The target is the ribosomal processing cysteine protease Prp from Eubacteriales.

Target sequence: MIKITIYRNADKQYVRLHCIGHAGFARAGEDIVCAGVSALVINTLNAMEKLTDETFEADTDQTSGLIDVRFQTPVRHDGKLLLDTLVLGLQDIQNQYGTDYSLLTFKEV

Starting nanobody, numbered sequentially along the chain: EVQLVESGGGLVQAGESLRLSCAASGSVISTSKVGWYRQPPGKQREGVAAITATGSTYYAESVKGRFAISKANAKNTVYLQMNSLRPEDTAVYYCKVSHDLKNYWGQGTQVTVSS

A model of the two together, with the target as the first chain:
Amino acid sequence: MIKITIYRNADKQYVRLHCIGHAGFARAGEDIVCAGVSALVINTLNAMEKLTDETFEADTDQTSGLIDVRFQTPVRHDGKLLLDTLVLGLQDIQNQYGTDYSLLTFKEV
Amino acid sequence: EVQLVESGGGLVQAGESLRLSCAASGSVISTSKVGWYRQPPGKQREGVAAITATGSTYYAESVKGRFAISKANAKNTVYLQMNSLRPEDTAVYYCKVSHDLKNYWGQGTQVTVSS
């Protein structure tokens, strides 16, 4: 199971992305969902890193499946579009496969 | 692992120019965002300029029109051209490469601008 928490400030600007977990020992549906979620998260972070002026620190741990990204300033319009696109994809996966494999949560900070 | 070496710092008079260089190990400059940061005496490190993997450039407001970031992919090197230098530009300047979700920093080069 992968848990994704997206942190936004009072103005609905993205300030942190926290992902933890990975598929347990593989079952067909769980493996597909975890691979899809991981690909979306990593591609989005690579795009933010390579294609925008967004600055962030990322802590990763392959053993726990941790990805913890802290934006130094609230994310601006290019980074916002990328993160909105990520949210769209994660919501679609959760709607299709339910919350047994991935859970998307929003928190206000 | 990426290693970064800054060069080109020094002591200059206000209004003069300097060009900083950041040489990277490996062939990472062409596919990575590269940024220049500075740490003024007694202050926190701040962003100065960045160039994305596709060549888009970004500048802090305090340096727009005076500084220009560029890269030479064949030399695996990024430059910061600093014109019309002011005493408040005095800082240690750091190169940062963001690659594979990791940030790599150089050791820094001192720029001192006297009035």

Every structure here, and every gain, loss or tie in binding, is a computed estimate rather than a measurement.

Problem: Is the nanobody with His99Met, in CDR3, predicted to bind better than its parent, the starting design?

Solution: Yes, it is predicted to be better, and it becomes the new parent. Histidine and methionine both only graze the target's Glu49, so the contacts do not explain the gain.

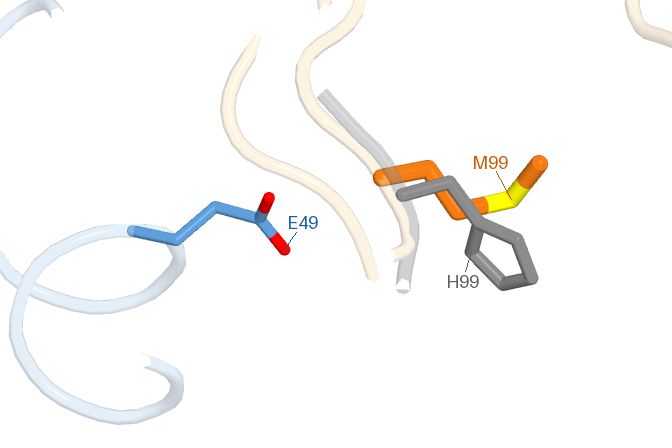
His99Met beside the target's Glu49, with the old side chain gray, the new one orange and target residues blue. These views use one predicted model apiece and draw its polar contacts as dashes; some don't hold up in repeat predictions, and the text doesn't count them.

Problem: Suppose the binder carries Lys33Leu in CDR1 and Lys102Val in CDR3. Would predicted binding weaken?

Solution: Yes, greatly, so the parent stays. The binder's Lys33 rests against the target's Glu49 and hydrogen-bonds to the backbone of Thr52 and Glu54, while its Lys102 bonds to the target's Ala58 backbone. The variant has no reliable modelled placement. Hydrocarbon side chains cannot donate these bonds, a likely cause, though the two losses cannot be separated.

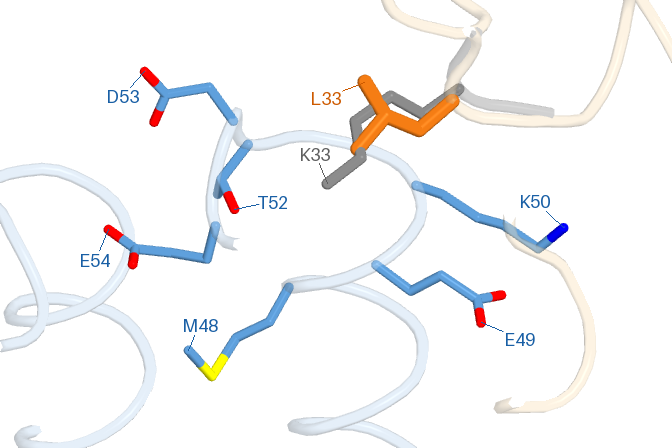
Lys33Leu laid onto the parent's pose, near the target's Glu49, Thr52 and Glu54.

Problem: Is the CDR3 variant Ser98Ala an improvement over the parent?

Solution: Yes, a predicted improvement, and it is carried forward. Both residues sit against the target's Glu49. Alanine keeps that contact without a hydroxyl, which suggests that a small nonpolar group suits the spot better.

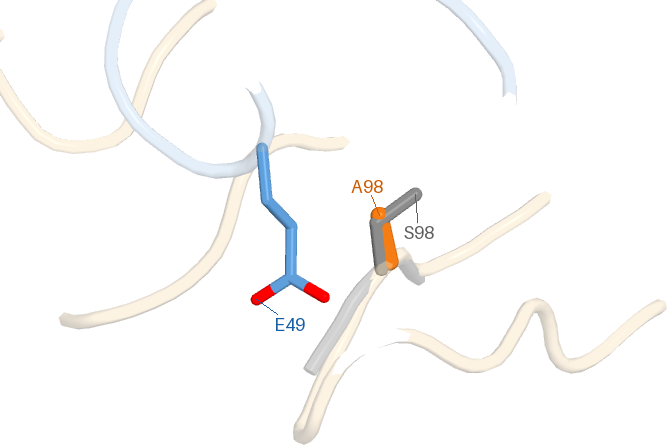
Ser98Ala next to the target's Glu49.

Problem: Should a variant with Thr31Asp in CDR1 and Leu101Trp in CDR3 take priority when choosing binders to make?

Solution: Yes, predicted binding rises sharply, and both changes are kept. The binder's Leu101 lies against the target's Leu45, Glu49, Phe56 and Ala58. Tryptophan keeps the backbone hydrogen bonds to Glu49 and Ala58 and still contacts Leu45, Phe56 and Ala58. It also reaches Ile42, Thr60 and Ile67 and hydrogen-bonds to Asn46. A large ring with an NH donor plausibly suits this mostly hydrophobic pocket between helix and strands.

The binder's Asp31 makes the same backbone bond to the target's Lys50 as threonine, now with a complementary charge. The contacts point toward tryptophan, but neither change is tested alone.

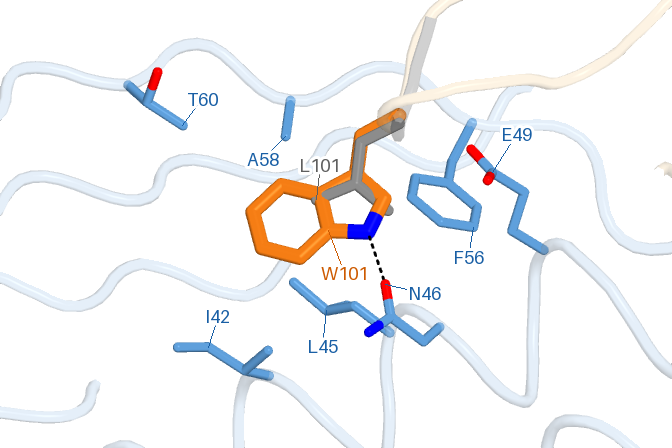
Leu101Trp among the target's Ile42, Leu45, Asn46, Glu49, Phe56, Ala58 and Thr60.

Problem: Is it correct to say that the CDR1 variant Ser32Asn outperforms the parent?

Solution: No, predicted performance is on par, and the parent stays. Serine has no lasting contact, whereas asparagine hydrogen-bonds to the target's Lys50. The new bond may merely replace one that the lysine would make with water.

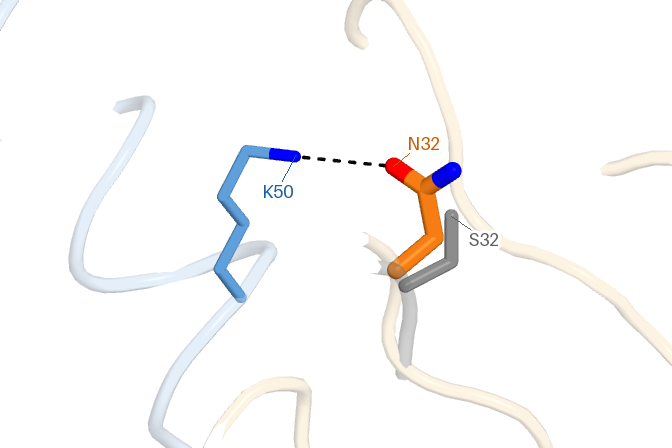
Ser32Asn near the target's Lys50.

Problem: What is the expected effect of Ser30Gly in CDR1 together with Ala53Val in CDR2?

Solution: Little or no effect is expected, and neither is kept. Binder position 30 makes no consistent contact with either residue. At binder position 53, valine leans on the target's Lys50 and forms a backbone-to-backbone bond with it, just as alanine does, so the extra bulk finds no new partner.

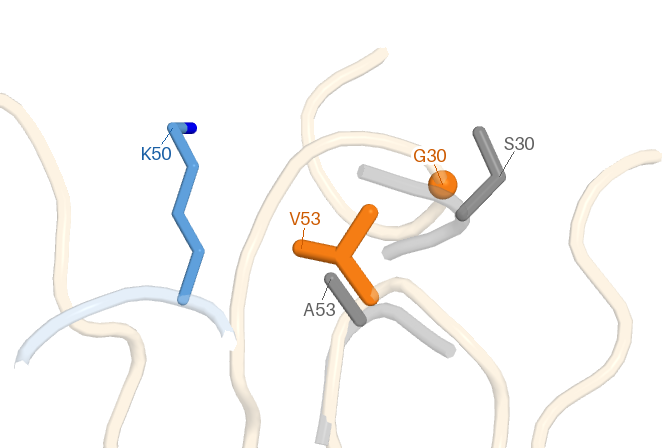
Ala53Val and Ser30Gly, with the target's Lys50.

Problem: Is the binder with Ser32Asn and Lys102Arg better than the parent?

Solution: No, they are predicted to be about equal, so the parent remains. The binder's Asn32 again bonds to the target's Lys50. In this parent, Lys102 bonds to the target's Ala58 backbone and forms a salt bridge with Asp59. Arginine gives up both and only brushes Glu49 and Glu57, while the binder's Tyr58 gains contact with the target's Thr52. Since Ser32Asn alone is neutral, these particular lysine contacts appear dispensable.

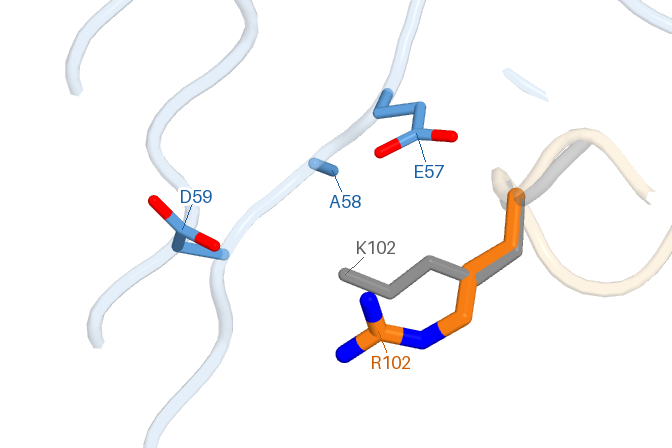
Lys102Arg near the target's Glu57, Ala58 and Asp59.

Problem: Suppose CDR3 carries both Ala98Pro and Lys102Pro. Would the nanobody become a poorer binder?

Solution: Yes, it is predicted to be far poorer, and both changes are dropped. The parent's Ala98 touches the target's Glu49 and its Lys102 engages Ala58 and Asp59, but the variant cannot be placed with confidence. Proline restricts the backbone and lacks an amide hydrogen, so either or both changes may distort the loop that presents the binder's Trp101.

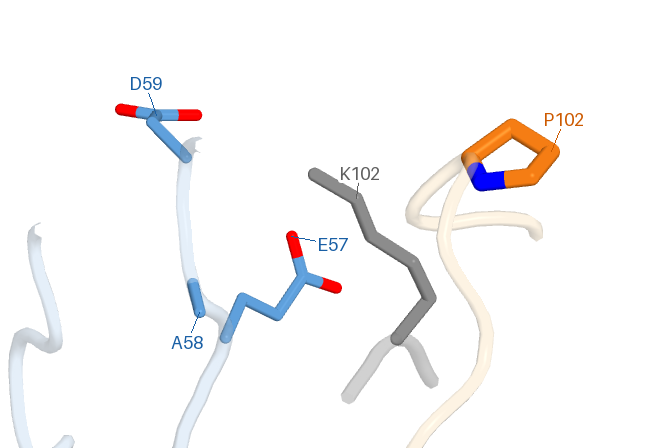
Lys102Pro laid onto the parent's pose, near the target's Glu57, Ala58 and Asp59.

Problem: Is the variant with Val34Ala in CDR1 and Ser56Thr in CDR2 an improvement?

Solution: Yes, binding is predicted to improve, and this becomes the parent. Neither position holds a contact with the target before or after. Two hydrogen bonds even disappear, from the binder's Asp31 backbone to the target's Lys50 and from the binder's Tyr37 to the target's Thr55. The contacts do not account for the gain, though a subtle reshaping of the loops might.

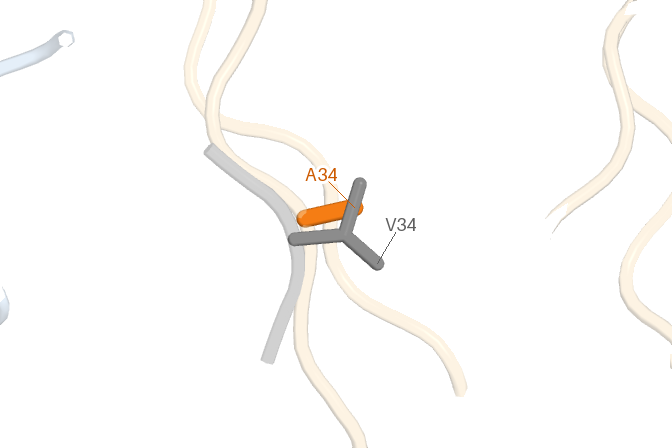
Val34Ala, with no target residue close enough to be drawn.

Problem: Should Tyr58Trp in CDR2, combined with Ala98Pro, be prioritized?

Solution: No, predicted binding falls, and the parent stays. The binder's Tyr58 lies against the target's Asp53, and tryptophan touches Thr52 as well. Pro98 keeps alanine's contact with the target's Glu49, while the binder's Lys33 shifts its packing from Glu49 to Lys50. Either change could be responsible. Still, proline at 98 evidently does not abolish the modelled pose in this setting.

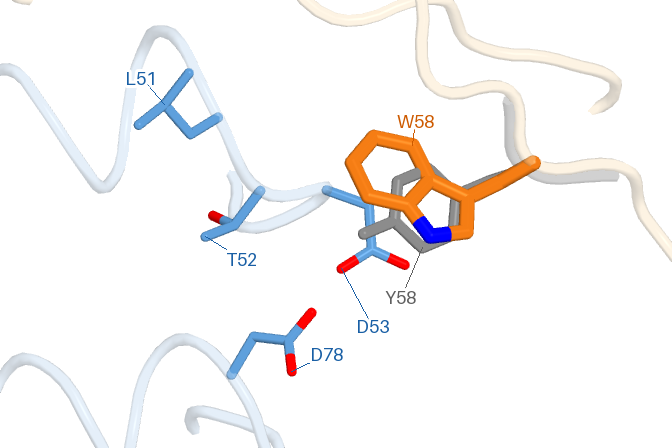
Tyr58Trp near the target's Leu51, Thr52, Asp53 and Asp78.

Problem: Is it correct that the CDR3 variant Asp100Glu outperforms the parent?

Solution: No, the two are predicted to be level, and the change is not kept. Both residues bond to the target's Glu49 through their own backbone, which may be why side-chain length matters little. The binder's Lys33 gains contact with the target's Lys50 and its Tyr37 regains the bond to Thr55, without evident benefit.

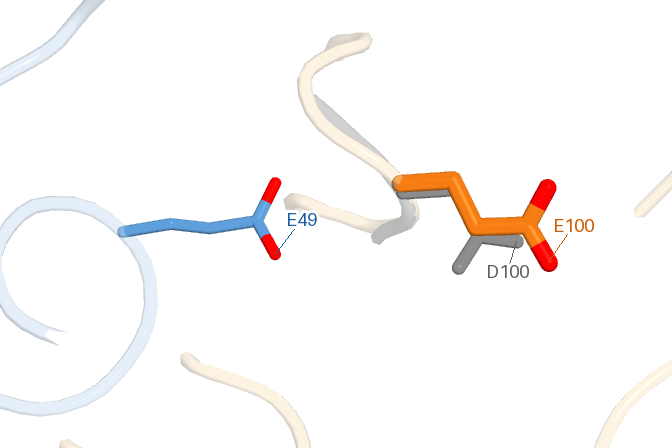
Asp100Glu beside the target's Glu49.

Problem: What is the expected effect of Lys96Leu and Trp101Arg, both in CDR3?

Solution: They are expected to diminish binding severely, so the parent stands. No dependable pose emerges. Leucine cannot make the hydrogen bond from the binder's Lys96 to the target's Thr55. Arginine would put a charge where tryptophan meets the target's Ile42, Leu45, Phe56 and Ile67. That mismatch seems the likelier cause, but it is not isolated.

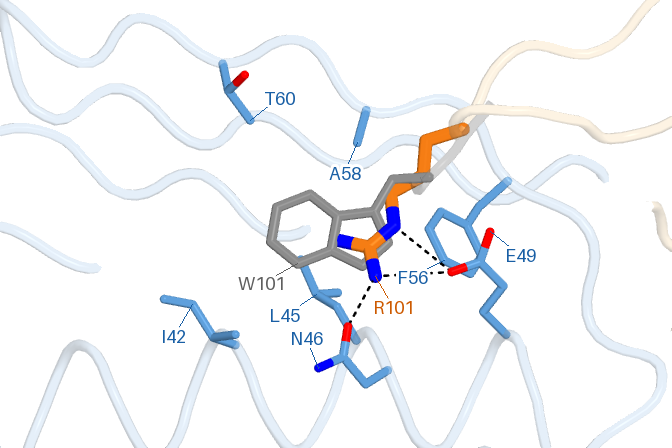
Trp101Arg among the target's Ile42, Leu45, Asn46, Phe56, Ala58 and Thr60.

Problem: Is the binder with Lys33Tyr and Asp100Tyr better than the parent?

Solution: No, it is predicted to be much poorer, and it is set aside. The parent's Lys33 bonds to the backbone of the target's Glu49, Thr52 and Glu54, and its Asp100 backbone bonds to Glu49. With the tyrosines, the placement becomes uncertain. A lysine's ammonium group can serve several carbonyls at once, which neither tyrosine nor leucine can do. That fits both variants at position 33, although each carries a second change.

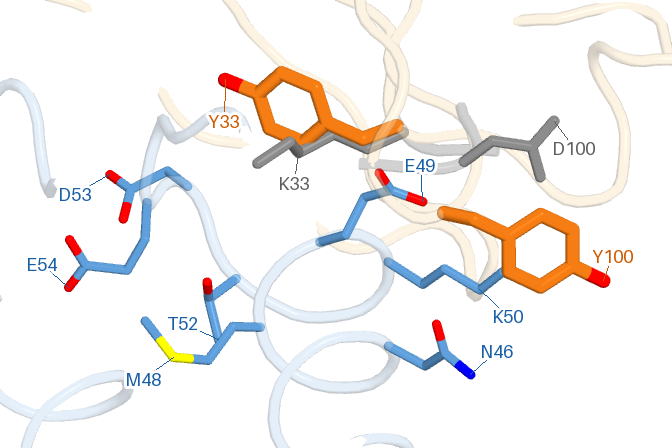
Lys33Tyr and Asp100Tyr laid onto the parent's pose, near the target's Asn46, Glu49, Thr52 and Glu54.

Problem: Suppose the binder carries Tyr58Gln alone. Would it become a poorer binder?

Solution: Yes, far poorer by prediction, and tyrosine stays. Glutamine still lies against the target's Asp53, so the contact partner does not explain the drop. A flexible amide may be a weak substitute for tyrosine's rigid, flat ring.

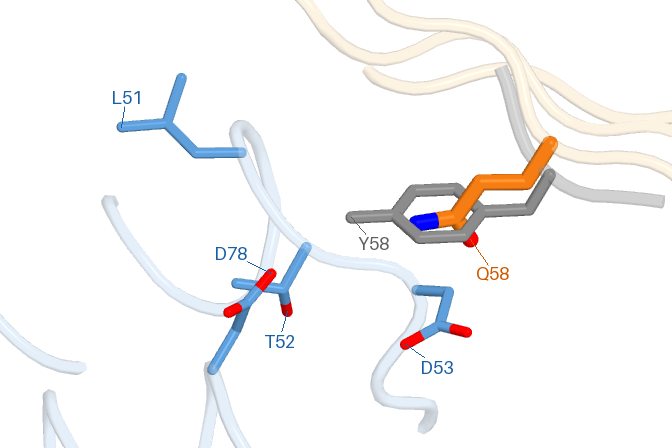
Tyr58Gln near the target's Leu51, Thr52, Asp53 and Asp78.

Problem: Is the binder variant Tyr58Asn an improvement over the parent?

Solution: No, it is a predicted step backward and is not kept. The shorter asparagine hardly reaches the target's Asp53, consistent with the ring providing useful contact. The contacts do not explain why it costs less than glutamine.

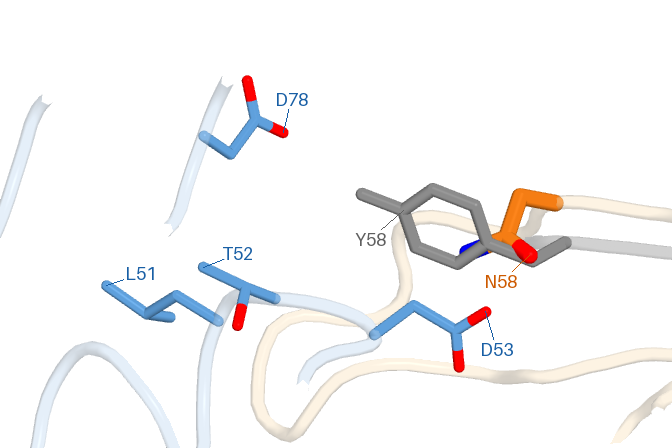
Tyr58Asn near the target's Leu51, Thr52, Asp53 and Asp78.

Problem: Should a binder with Asp31Asn and Tyr58Glu take priority?

Solution: No, predicted binding falls steeply, and the parent stays. The binder's Asp31 only skims the target's Lys50, whereas asparagine restores the backbone bond but removes the charge. Glu58 loses tyrosine's contact with the target's Asp53, perhaps because the two acids repel. The single changes at position 58 make glutamate the main suspect, though Asn31 may contribute.

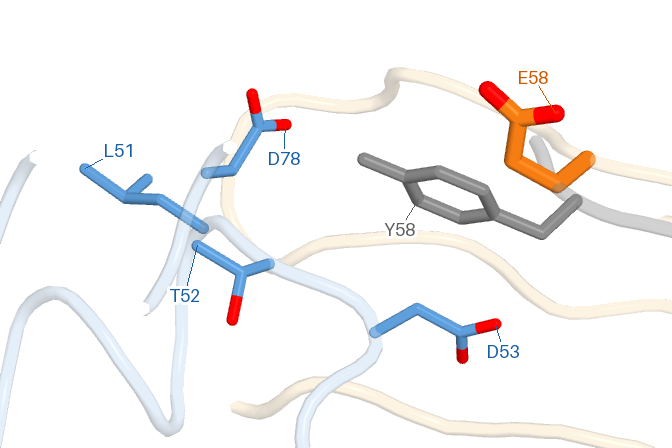
Tyr58Glu near the target's Leu51, Thr52, Asp53 and Asp78.

The best design overall carries Thr31Asp, Val34Ala, Ser56Thr, Ser98Ala, His99Met and Leu101Trp. It has a confidently modelled interface and is predicted to bind far better than the starting nanobody.

Final sequence: EVQLVESGGGLVQAGESLRLSCAASGSVISDSKAGWYRQPPGKQREGVAAITATGTTYYAESVKGRFAISKANAKNTVYLQMNSLRPEDTAVYYCKVAMDWKNYWGQGTQVTVSS

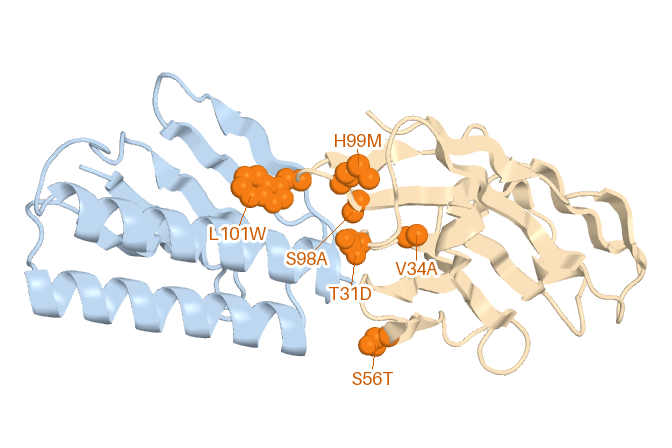
The final complex, with the target pale blue, the binder pale orange and side chains that differ from the start as orange spheres.

The predictions favor a binder that fills the target's pocket around Ile42, Leu45, Phe56 and Ile67 from position 101, with tryptophan also bonding to Asn46. They favor keeping the binder's Lys33 against the backbone of the target's Glu49, Thr52 and Glu54, and its Tyr58 against Asp53. A small alanine at binder position 98 suits the target's Glu49. Methionine at 99 and the Ala34 and Thr56 pair help for reasons the contacts leave open. Supporting hydrogen bonds run from the binder's Ala53 to the target's Lys50, from Lys96 to Thr55, and from CDR3 positions 100 to 103 to Glu49 and the Phe56 to Ala58 stretch.

The predictions argue most directly against amide side chains at binder position 58. From paired changes, they also warn against an acid there, a charge at 101, loss of Lys33 and prolines in CDR3. An extra hydrogen bond to the target's Lys50 brings no predicted gain.